Interviewer: The target is an SCP2 domain-containing protein from a Thermoplasmata archaeon: MTVEEELALLVDRFNRRAETNPAVSDELSDLERTIRLRLTDEGTYAVDLRGGRLGGLRTSATGPADITITTDVATFHGLVRKDLGPMKAIFSQKLKIEGSLDDKLLFRRLL

The starting nanobody, numbered sequentially along its chain, is: EVQLVESGGGVVQPGGSLRLSCVASRITYGLDFMAWYRQTPGNQRDWLATINADDSTDYADSVKGRFTVSRDNAKNTVYLQMNSLRPEDTALYYCRDAFIDYWGQGTLVTVSS

Backbone model:
């Protein structure tokens, strides 16, 4: 699968979880955030959190973002397939999350 | 205003056991992604163990089978059970949230005969 296809898969996974767990989507319903995914060996993508859902997936995302996730393609594949835990990726410096403290805590709820 | 306080360290003989505690205060977001590290003088902090939101765990090879991480959310506490301790386990031990760049004072473990 391409990175774009895998990112779309993650977006769909989250949105299905939000549909089956209204408490999750209600908690996030008033928030609007842009989440950027930066792949050091490919390119940059973004999605938006709005109305308790993820959407607006786009490539070549150069605009501002509230949360920036930096990793490489191999690590991203591992995270999508659940072969690599996000904590292990962060600890081994294969995954970096940047943003305000509040926005980083918000992002951990999307995992 | 987040605080993580490590305790339970001490002096123990090789082969002994200790249980470390990490008490979180003023944390409103839970203990979903917590890890233990250790540090010897002049070296970087080494990752040891992770506990995730679903209770799954990961361990560094150097401690796998000897150390066990666990969590008690009612007490806002993460534990590190350390068995079969060796002199090379002597270090200052820290807990950490994966997303927060905060280091407490740590708790000292000394393993010596």
């Amino acid at each position: 699968m391409t990175v774009e296809e895998e990112l779309a898969l993650l977006v769909d996974r989250f949105n299905r979880r939000a549909e089956t767990n209204p408490a999750v989507s209600d908690e996030l319903s008033d928030l609007e955030r842009t989440i950027r995914l930066r792949l050091t060996d490919e390119g940059t993508y973004a999605v938006d959190l709005r109305g308790g859902r993820l959407g607006g997936l786009r490539t070549s995302a150069t605009g501002p973002a509230d949360i920036t996730i930096t990793t490489d393609v191999a690590t991203f594949h591992g995270l999508v397939r659940k072969d690599l835990g996000p904590m292990k990726a962060i600890f081994s410096q294969k995954l970096k999350i940047e943003g305000s403290l509040d926005d980083k805590l918000l992002f951990r709820r999307l995992l | 205003e987040v605080q993580l306080v490590e305790s339970g360290g001490g002096v123990v003989q090789p082969g002994g056991s200790l249980r470390l505690s990490c008490v979180a205060s003023r944390i409103t977001y839970g203990l979903d992604f917590m890890a233990w590290y250790r540090q010897t003088p002049g070296n970087q902090r080494d990752w040891l163990a992770t506990i995730n939101a679903d209770d799954s765990t990961d361990y560094a090879d150097s401690v796998k089978g000897r150390f066990t991480v666990s969590r008690d959310n009612a007490k806002n506490t993460v534990y590190l059970q350390m068995n079969s301790l060796r002199p090379e386990d002597t270090a200052l031990y820290y807990c950490r949230d994966a997303f927060i760049d905060y280091w407490g004072q740590g708790t000292l473990v000394t393993v010596s005969s």

Designer: Every structure and binding outcome here is a prediction from modelled complexes, not a measurement.

Interviewer: What does A53D do in the binder's CDR2?

Designer: It ranks about level with the start, which remains the running best. With alanine or aspartate there, the binder has no reliable placement on the target.

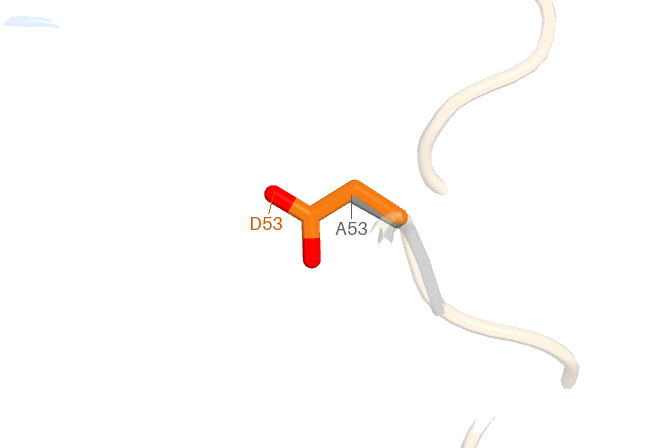
A53D, with the old binder overlaid on the new pose, shows the old side chain in gray and the new in orange; target residues, blue elsewhere, are too distant to draw. Throughout, dashed lines are the polar contacts of just the one model drawn; the description keeps to bonds found in a majority of the models.

Interviewer: And D101E, in CDR3?

Designer: The score is essentially unchanged, so Asp101 stays. Glutamate carries the same charge on a longer arm, and the pose remains uncertain.

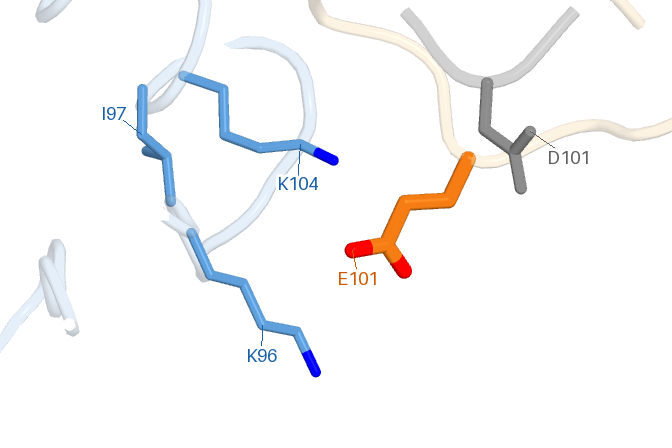
D101E is shown with target Lys96, Ile97 and Lys104.

Interviewer: What about G30E and L31F in CDR1, with I100Y in CDR3?

Designer: That mutant ranks worse and is dropped. It adds a charge and two aromatic rings, but without a dependable pose, contacts cannot explain the decline.

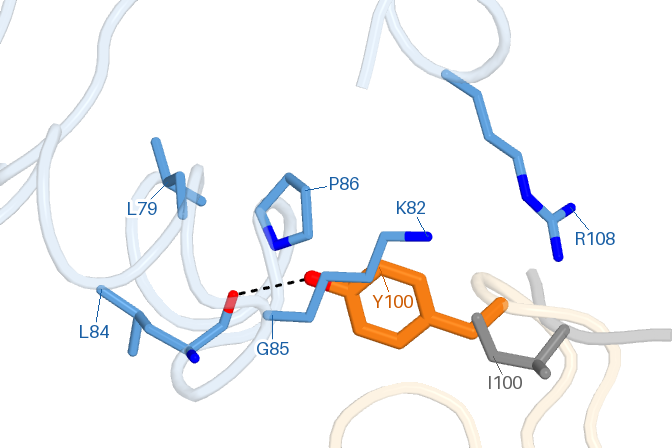
I100Y, with the old binder overlaid on the new pose, is shown near target Lys82, Pro86 and Arg108.

Interviewer: How does A35M fare?

Designer: It is computed to be unfavorable, so Ala35 stays. Methionine needs more room at the end of CDR1, though neither model is certain enough to establish crowding.

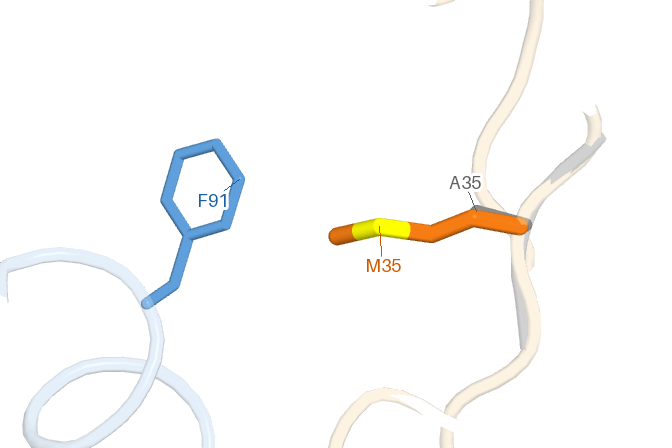
A35M is shown with target Phe91.

Interviewer: Suppose F33Q and F99V come together.

Designer: The pair is inferior by the score, and the start remains the running best. CDR1 and CDR3 each lose an aromatic ring, perhaps useful nonpolar surface, but the binder's placement is still unresolved.

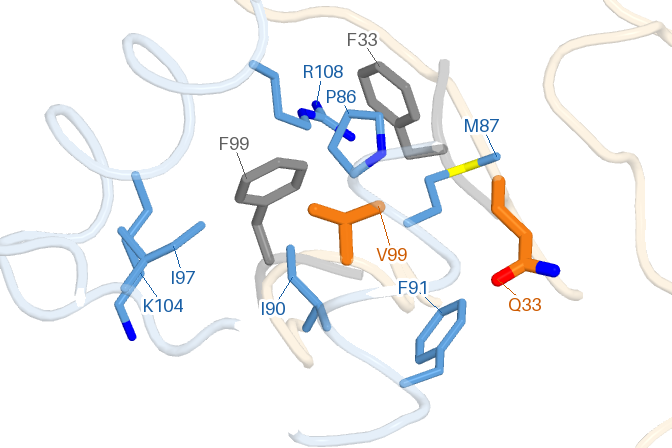
F33Q and F99V are shown with target Met87, Phe91, Ile97 and Arg108.

Interviewer: What happens with F33Y, T50N and A53D?

Designer: The modelled interface improves greatly, and this becomes the running best. The binder now has a well-defined pose. Its Tyr33 rests against target Pro86, Met87 and Arg108, while Asn50 in CDR2 meets target Met87 and Phe91, all helical residues. A tyrosine ring plausibly suits a surface that mixes nonpolar side chains with an arginine. Asp53 makes no consistent contact and did little alone, but I cannot divide the credit among the changes.

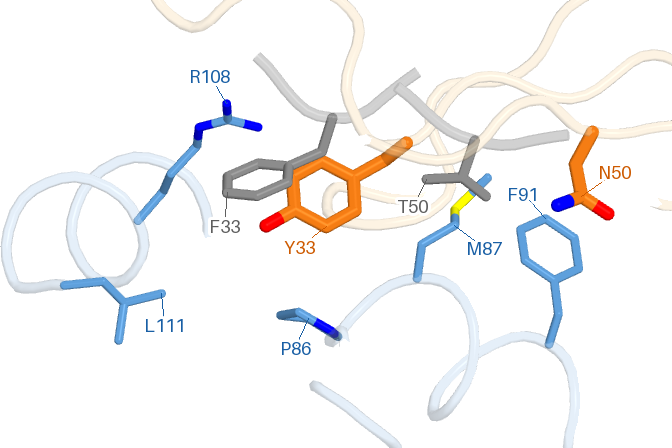
F33Y and T50N are shown with target Pro86, Met87, Phe91 and Arg108.

Interviewer: What do R96Y and F99Y do to CDR3?

Designer: They rank worse, and neither is kept. Binder Tyr96 leans on target Phe91, which the arginine only grazed. Binder Phe99 was nestled among target Ile97, Phe107, Arg108 and Leu111. Tyr99 gains a hydrogen bond to the target's Lys104 backbone but loses Phe107 and Leu111. The hydroxyl may fit poorly in that greasy site, although either change could be responsible.

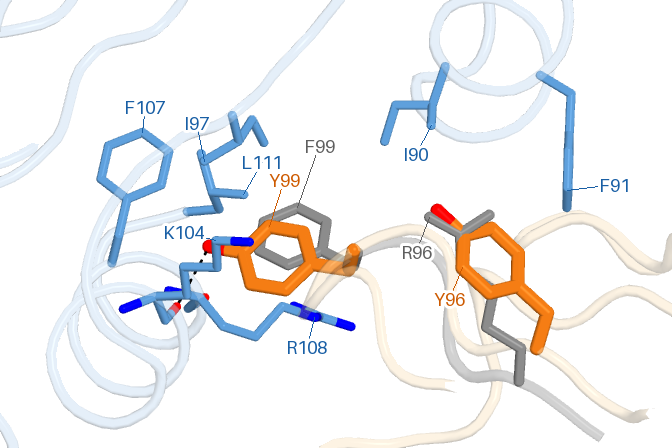
R96Y and F99Y are shown with target Phe91, Ile97, Lys104, Phe107 and Leu111.

Interviewer: And Y33M?

Designer: The modelled interface deteriorates, so Tyr33 stays. Methionine still reaches target Met87 and Arg108 but lets go of Pro86. The pose shifts, bringing new hydrogen bonds while pulling binder Phe99 off target Phe107. I infer that the rigid ring holds this arrangement better than a flexible chain.

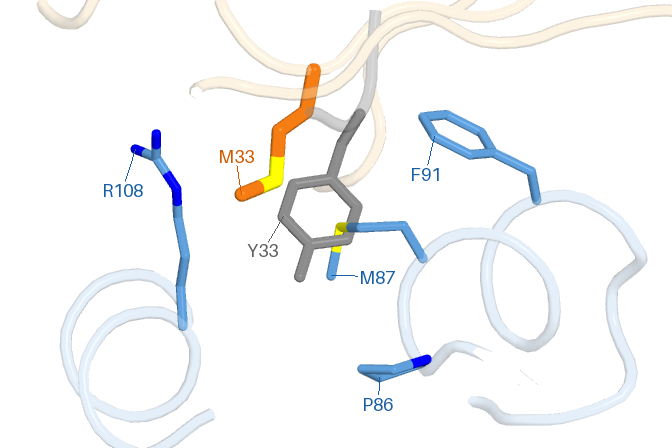
Y33M is shown with target Pro86, Met87, Phe91 and Arg108.

Interviewer: How about D58R in CDR2?

Designer: It ranks far worse and is discarded. Binder Asp58 lay at the edge of contact with target Lys88, and with arginine there the pose becomes uncertain. Putting a positive charge near that lysine probably turns attraction into repulsion.

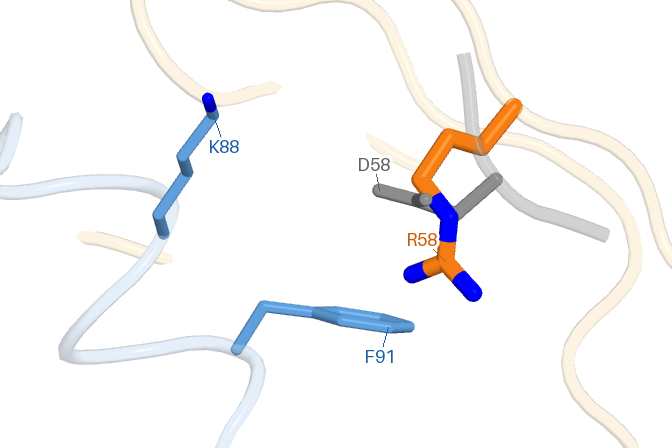
D58R is shown with target Lys88 and Phe91.

Interviewer: What comes of Y29V, N50D and R96I?

Designer: Together they are computed to be unfavorable, leaving the running best as it is. In CDR1, Tyr29 lay against target Leu105 and Arg108, with its backbone hydrogen bonded to the arginine, whereas Val29 has no lasting contact. Binder Asp50 loses target Met87 and only skims Phe91, and Ile96 loses the arginine's faint touch on Phe91. A charge beside those nonpolar residues may be costly, but no change is isolated.

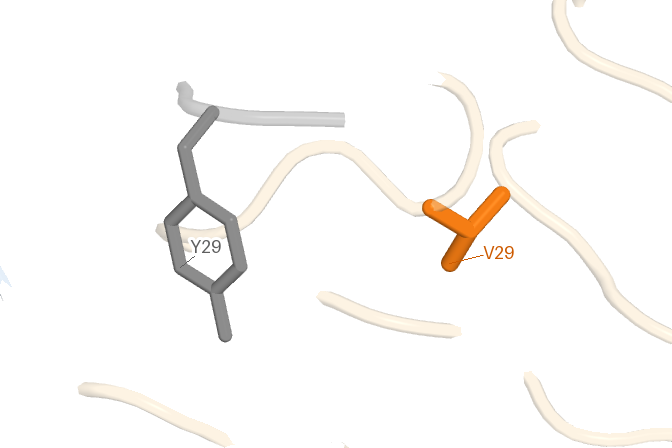
Y29V is shown with the old binder overlaid on the new pose and no target residue near enough to draw.

Interviewer: And Y29L with G30S?

Designer: This mutant is superior by the score and becomes the running best. Binder Leu29 keeps the contacts with target Leu105 and Arg108, though the backbone hydrogen bond goes. Ser30 brushes Arg108 much as glycine did, and binder Ala98 gains contact with target Met87. Leucine may fit more easily, or serine may steady the loop, but the contacts do not decide it.

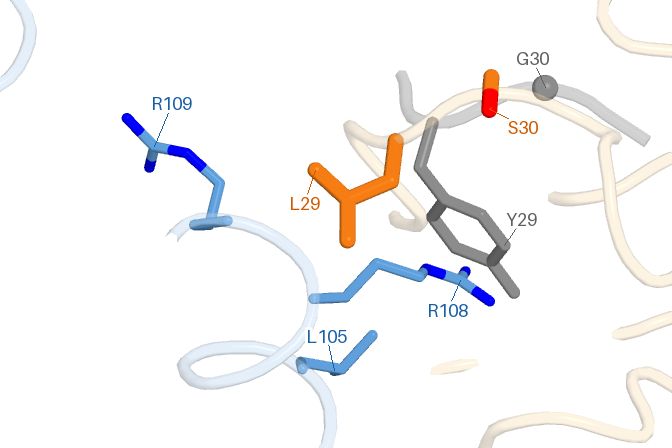
Y29L and G30S are shown with target Leu105, Arg108 and Arg109.

Interviewer: What is the effect of D97Y in CDR3?

Designer: It ranks worse, so Asp97 remains. Its salt bridge with target Arg108 gives way to a hydrogen bond from tyrosine. The pose shifts and binder Asp32 pairs with the arginine instead, while Asn50 and Ala98 lose target Met87 and Phe99 loses target Phe107. The original charge pair seems to help align the surrounding packing.

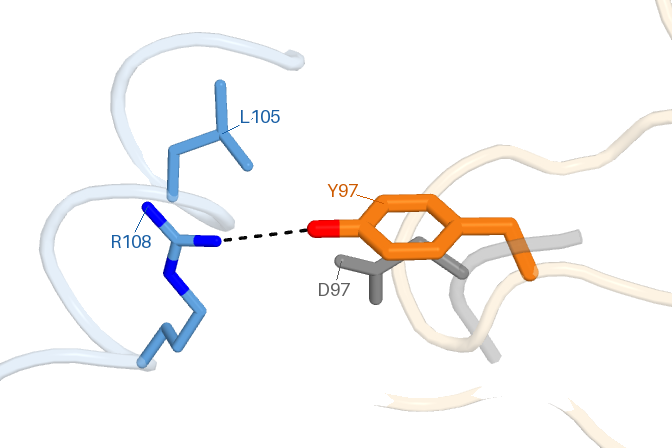
D97Y is shown with target Leu105 and Arg108.

Interviewer: What if D97Y is combined with L29E and F99E?

Designer: The modelled interface deteriorates sharply, and all are dropped. No trustworthy pose remains. The changes remove the binder's Leu29 packing, its Asp97 salt bridge and its Phe99 ring. Burying glutamate among target Ile97, Phe107 and Leu111 would be expensive, but that is only one possible cause.

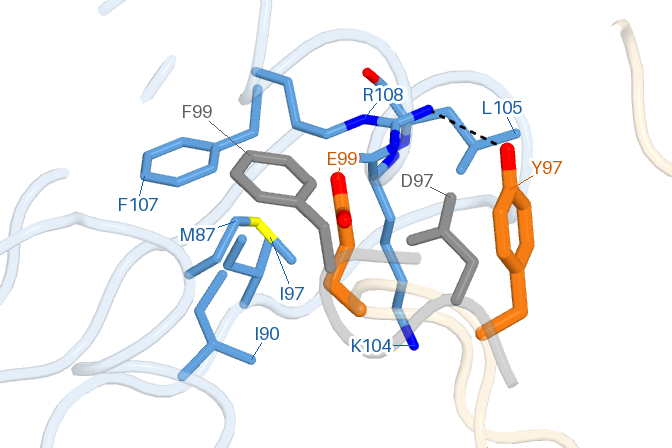
D97Y and F99E are shown with target Ile97, Lys104, Phe107 and Arg108.

Interviewer: How does L29D compare?

Designer: It is computed to be favorable, giving a new running best. Aspartate gives up leucine's packing against target Leu105 and Arg108 and only just reaches the arginine, so direct contacts do not explain the gain. Attraction to target Arg108 and Arg109 is plausible. Glutamate here came with other changes, so that mutant says little about charge at this position.

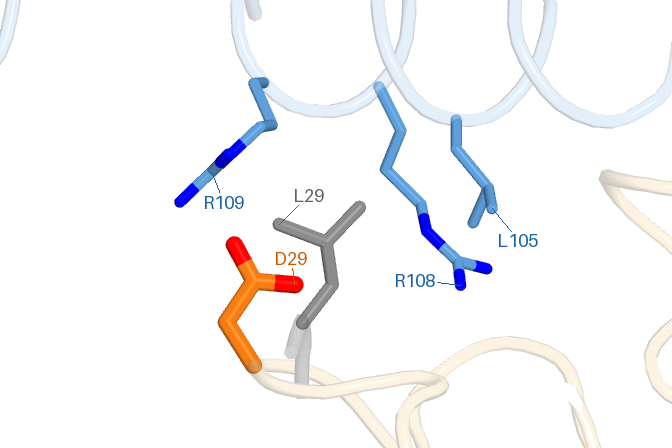
L29D is shown with target Leu105, Arg108 and Arg109.

Interviewer: What about I27L in CDR1 with N52T in CDR2?

Designer: The pair is far inferior by the score and is not carried forward. Binder position 27 loses its light touch on target Arg108, and Thr52 lacks the contact Asn52 made with target Met87. Binder Asn50 and Ala98 also leave Met87, and Tyr33 leaves Arg108, suggesting a wider loosening.

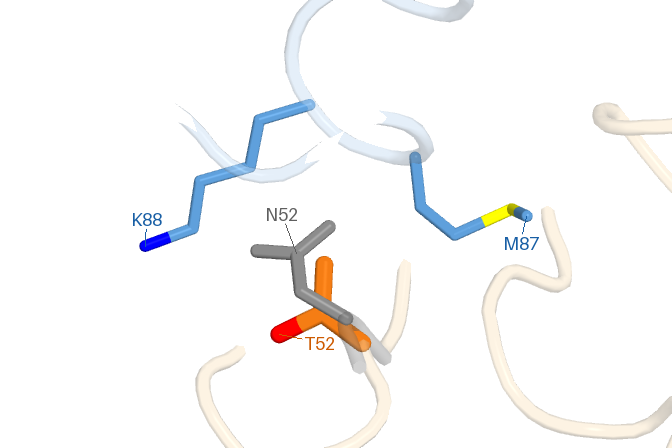
N52T is shown with target Met87 and Lys88.

Interviewer: And I27L alone?

Designer: It ranks about the same, so Ile27 stays. Either side chain only grazes target Arg108. That points to N52T, alone or in combination, as the trouble in the previous mutant. Threonine's branch near the backbone may disturb CDR2.

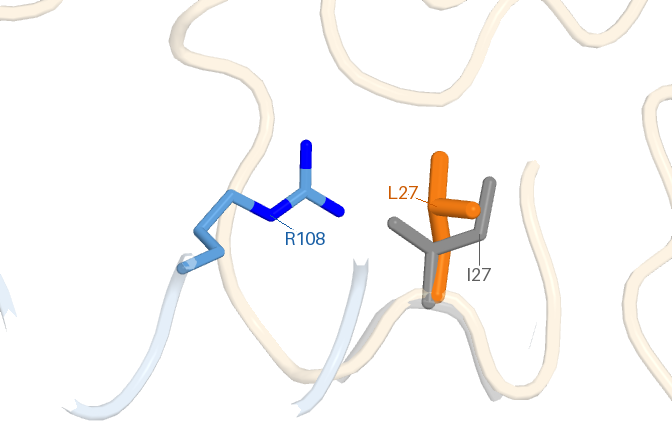
I27L is shown with target Arg108.

Interviewer: What does I51F do in CDR2?

Designer: The modelled interface improves, and Phe51 joins the running best. Isoleucine had no stable target contact, and the ring only brushes target Met87 and Phe91, so the benefit is probably indirect. Binder Asp32 now meets target Met87, Tyr33 reaches Ile90, and Asp53 settles against Gly85. Meanwhile, binder Asn50 and Asn52 release Met87, and Trp47 releases Phe91. The larger side chain appears to reseat the loops.

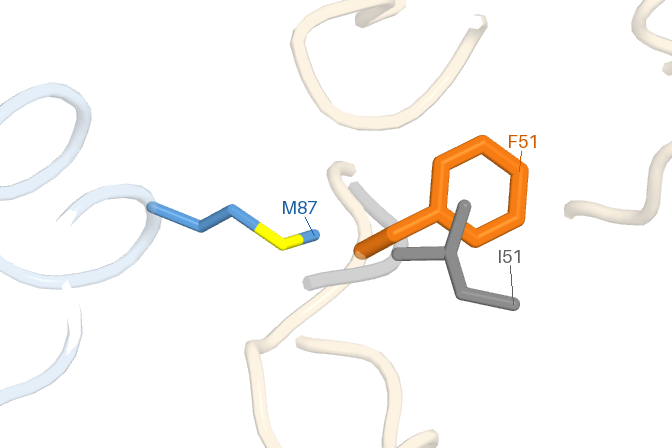
I51F is shown with target Met87.

Interviewer: How does D32N in CDR1 turn out?

Designer: It is computed to be roughly neutral, and Asp32 is retained. Both residues lie against target Met87, suggesting that shape matters more than charge here.

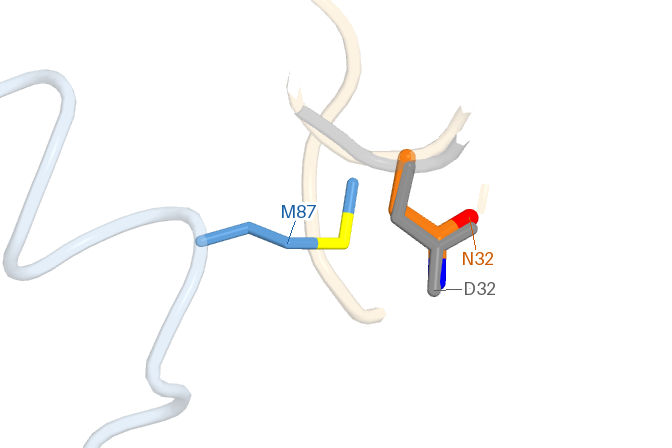
D32N is shown with target Met87.

Interviewer: And D53Y?

Designer: It ranks far worse, so Asp53 stays. In the running best, that aspartate sits against target Gly85 and Met87 and hydrogen bonds to the backbone of Met87 and Lys88. Tyrosine abandons those bonds, touching target Pro86 and hydrogen bonding to Lys82 instead. Binder Tyr33 also loses target Ile90, and Ala35 loses Phe91. A short carboxylate is well suited to exposed backbone NH groups at the start of a helix, which probably explains the preference in this pose.

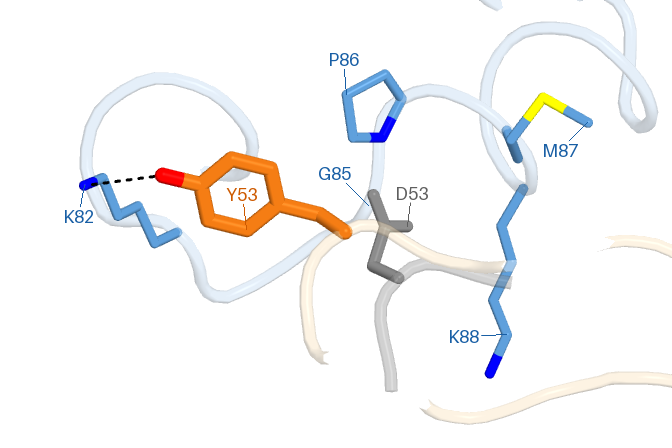
D53Y is shown with target Lys82, Gly85, Pro86, Met87 and Lys88.

Interviewer: Which design is the best overall?

Designer: The one carrying Y29D, G30S, F33Y, T50N, I51F and A53D. It ranks far better than the start, with a confidently predicted interface.

Its sequence is: EVQLVESGGGVVQPGGSLRLSCVASRITDSLDYMAWYRQTPGNQRDWLANFNDDDSTDYADSVKGRFTVSRDNAKNTVYLQMNSLRPEDTALYYCRDAFIDYWGQGTLVTVSS

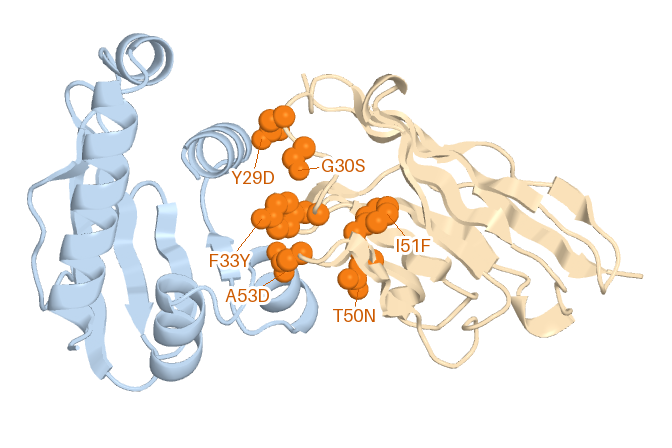
The whole final complex shows the target in pale blue, the binder in pale orange and the side chains that differ from the start as orange spheres.

Interviewer: What does this target want from a binder?

Designer: The predictions favor nonpolar packing across its helices, bordered by acidic side chains. Binder Phe99 fills the site formed by target Ile90, Ile97, Phe107, Arg108 and Leu111, while Tyr33 spans Met87, Ile90 and Arg108. The binder's small Ala35, Ala98 and Asn50 accommodate target Phe91. Its Val2, Ile100 and Tyr102 cover target Leu101, with Ile100 also meeting Lys104 and Leu105.

In the final model, binder Asp29 and Asp97 form salt bridges with target Arg108, Asp58 pairs with Lys88, and Asp53 bonds to the backbone of Met87 and Lys88. Phenylalanine is preferred at binder position 51, apparently for its effect on the loops, while positions 27 and 32 tolerate the conservative changes tried.

The predictions argue against a positive charge at binder position 58, tyrosine in place of Asp53 or Asp97, and methionine in place of Tyr33. Less certainly, because those changes came with others, they also favor leaving Asn52 and Phe99 as they are.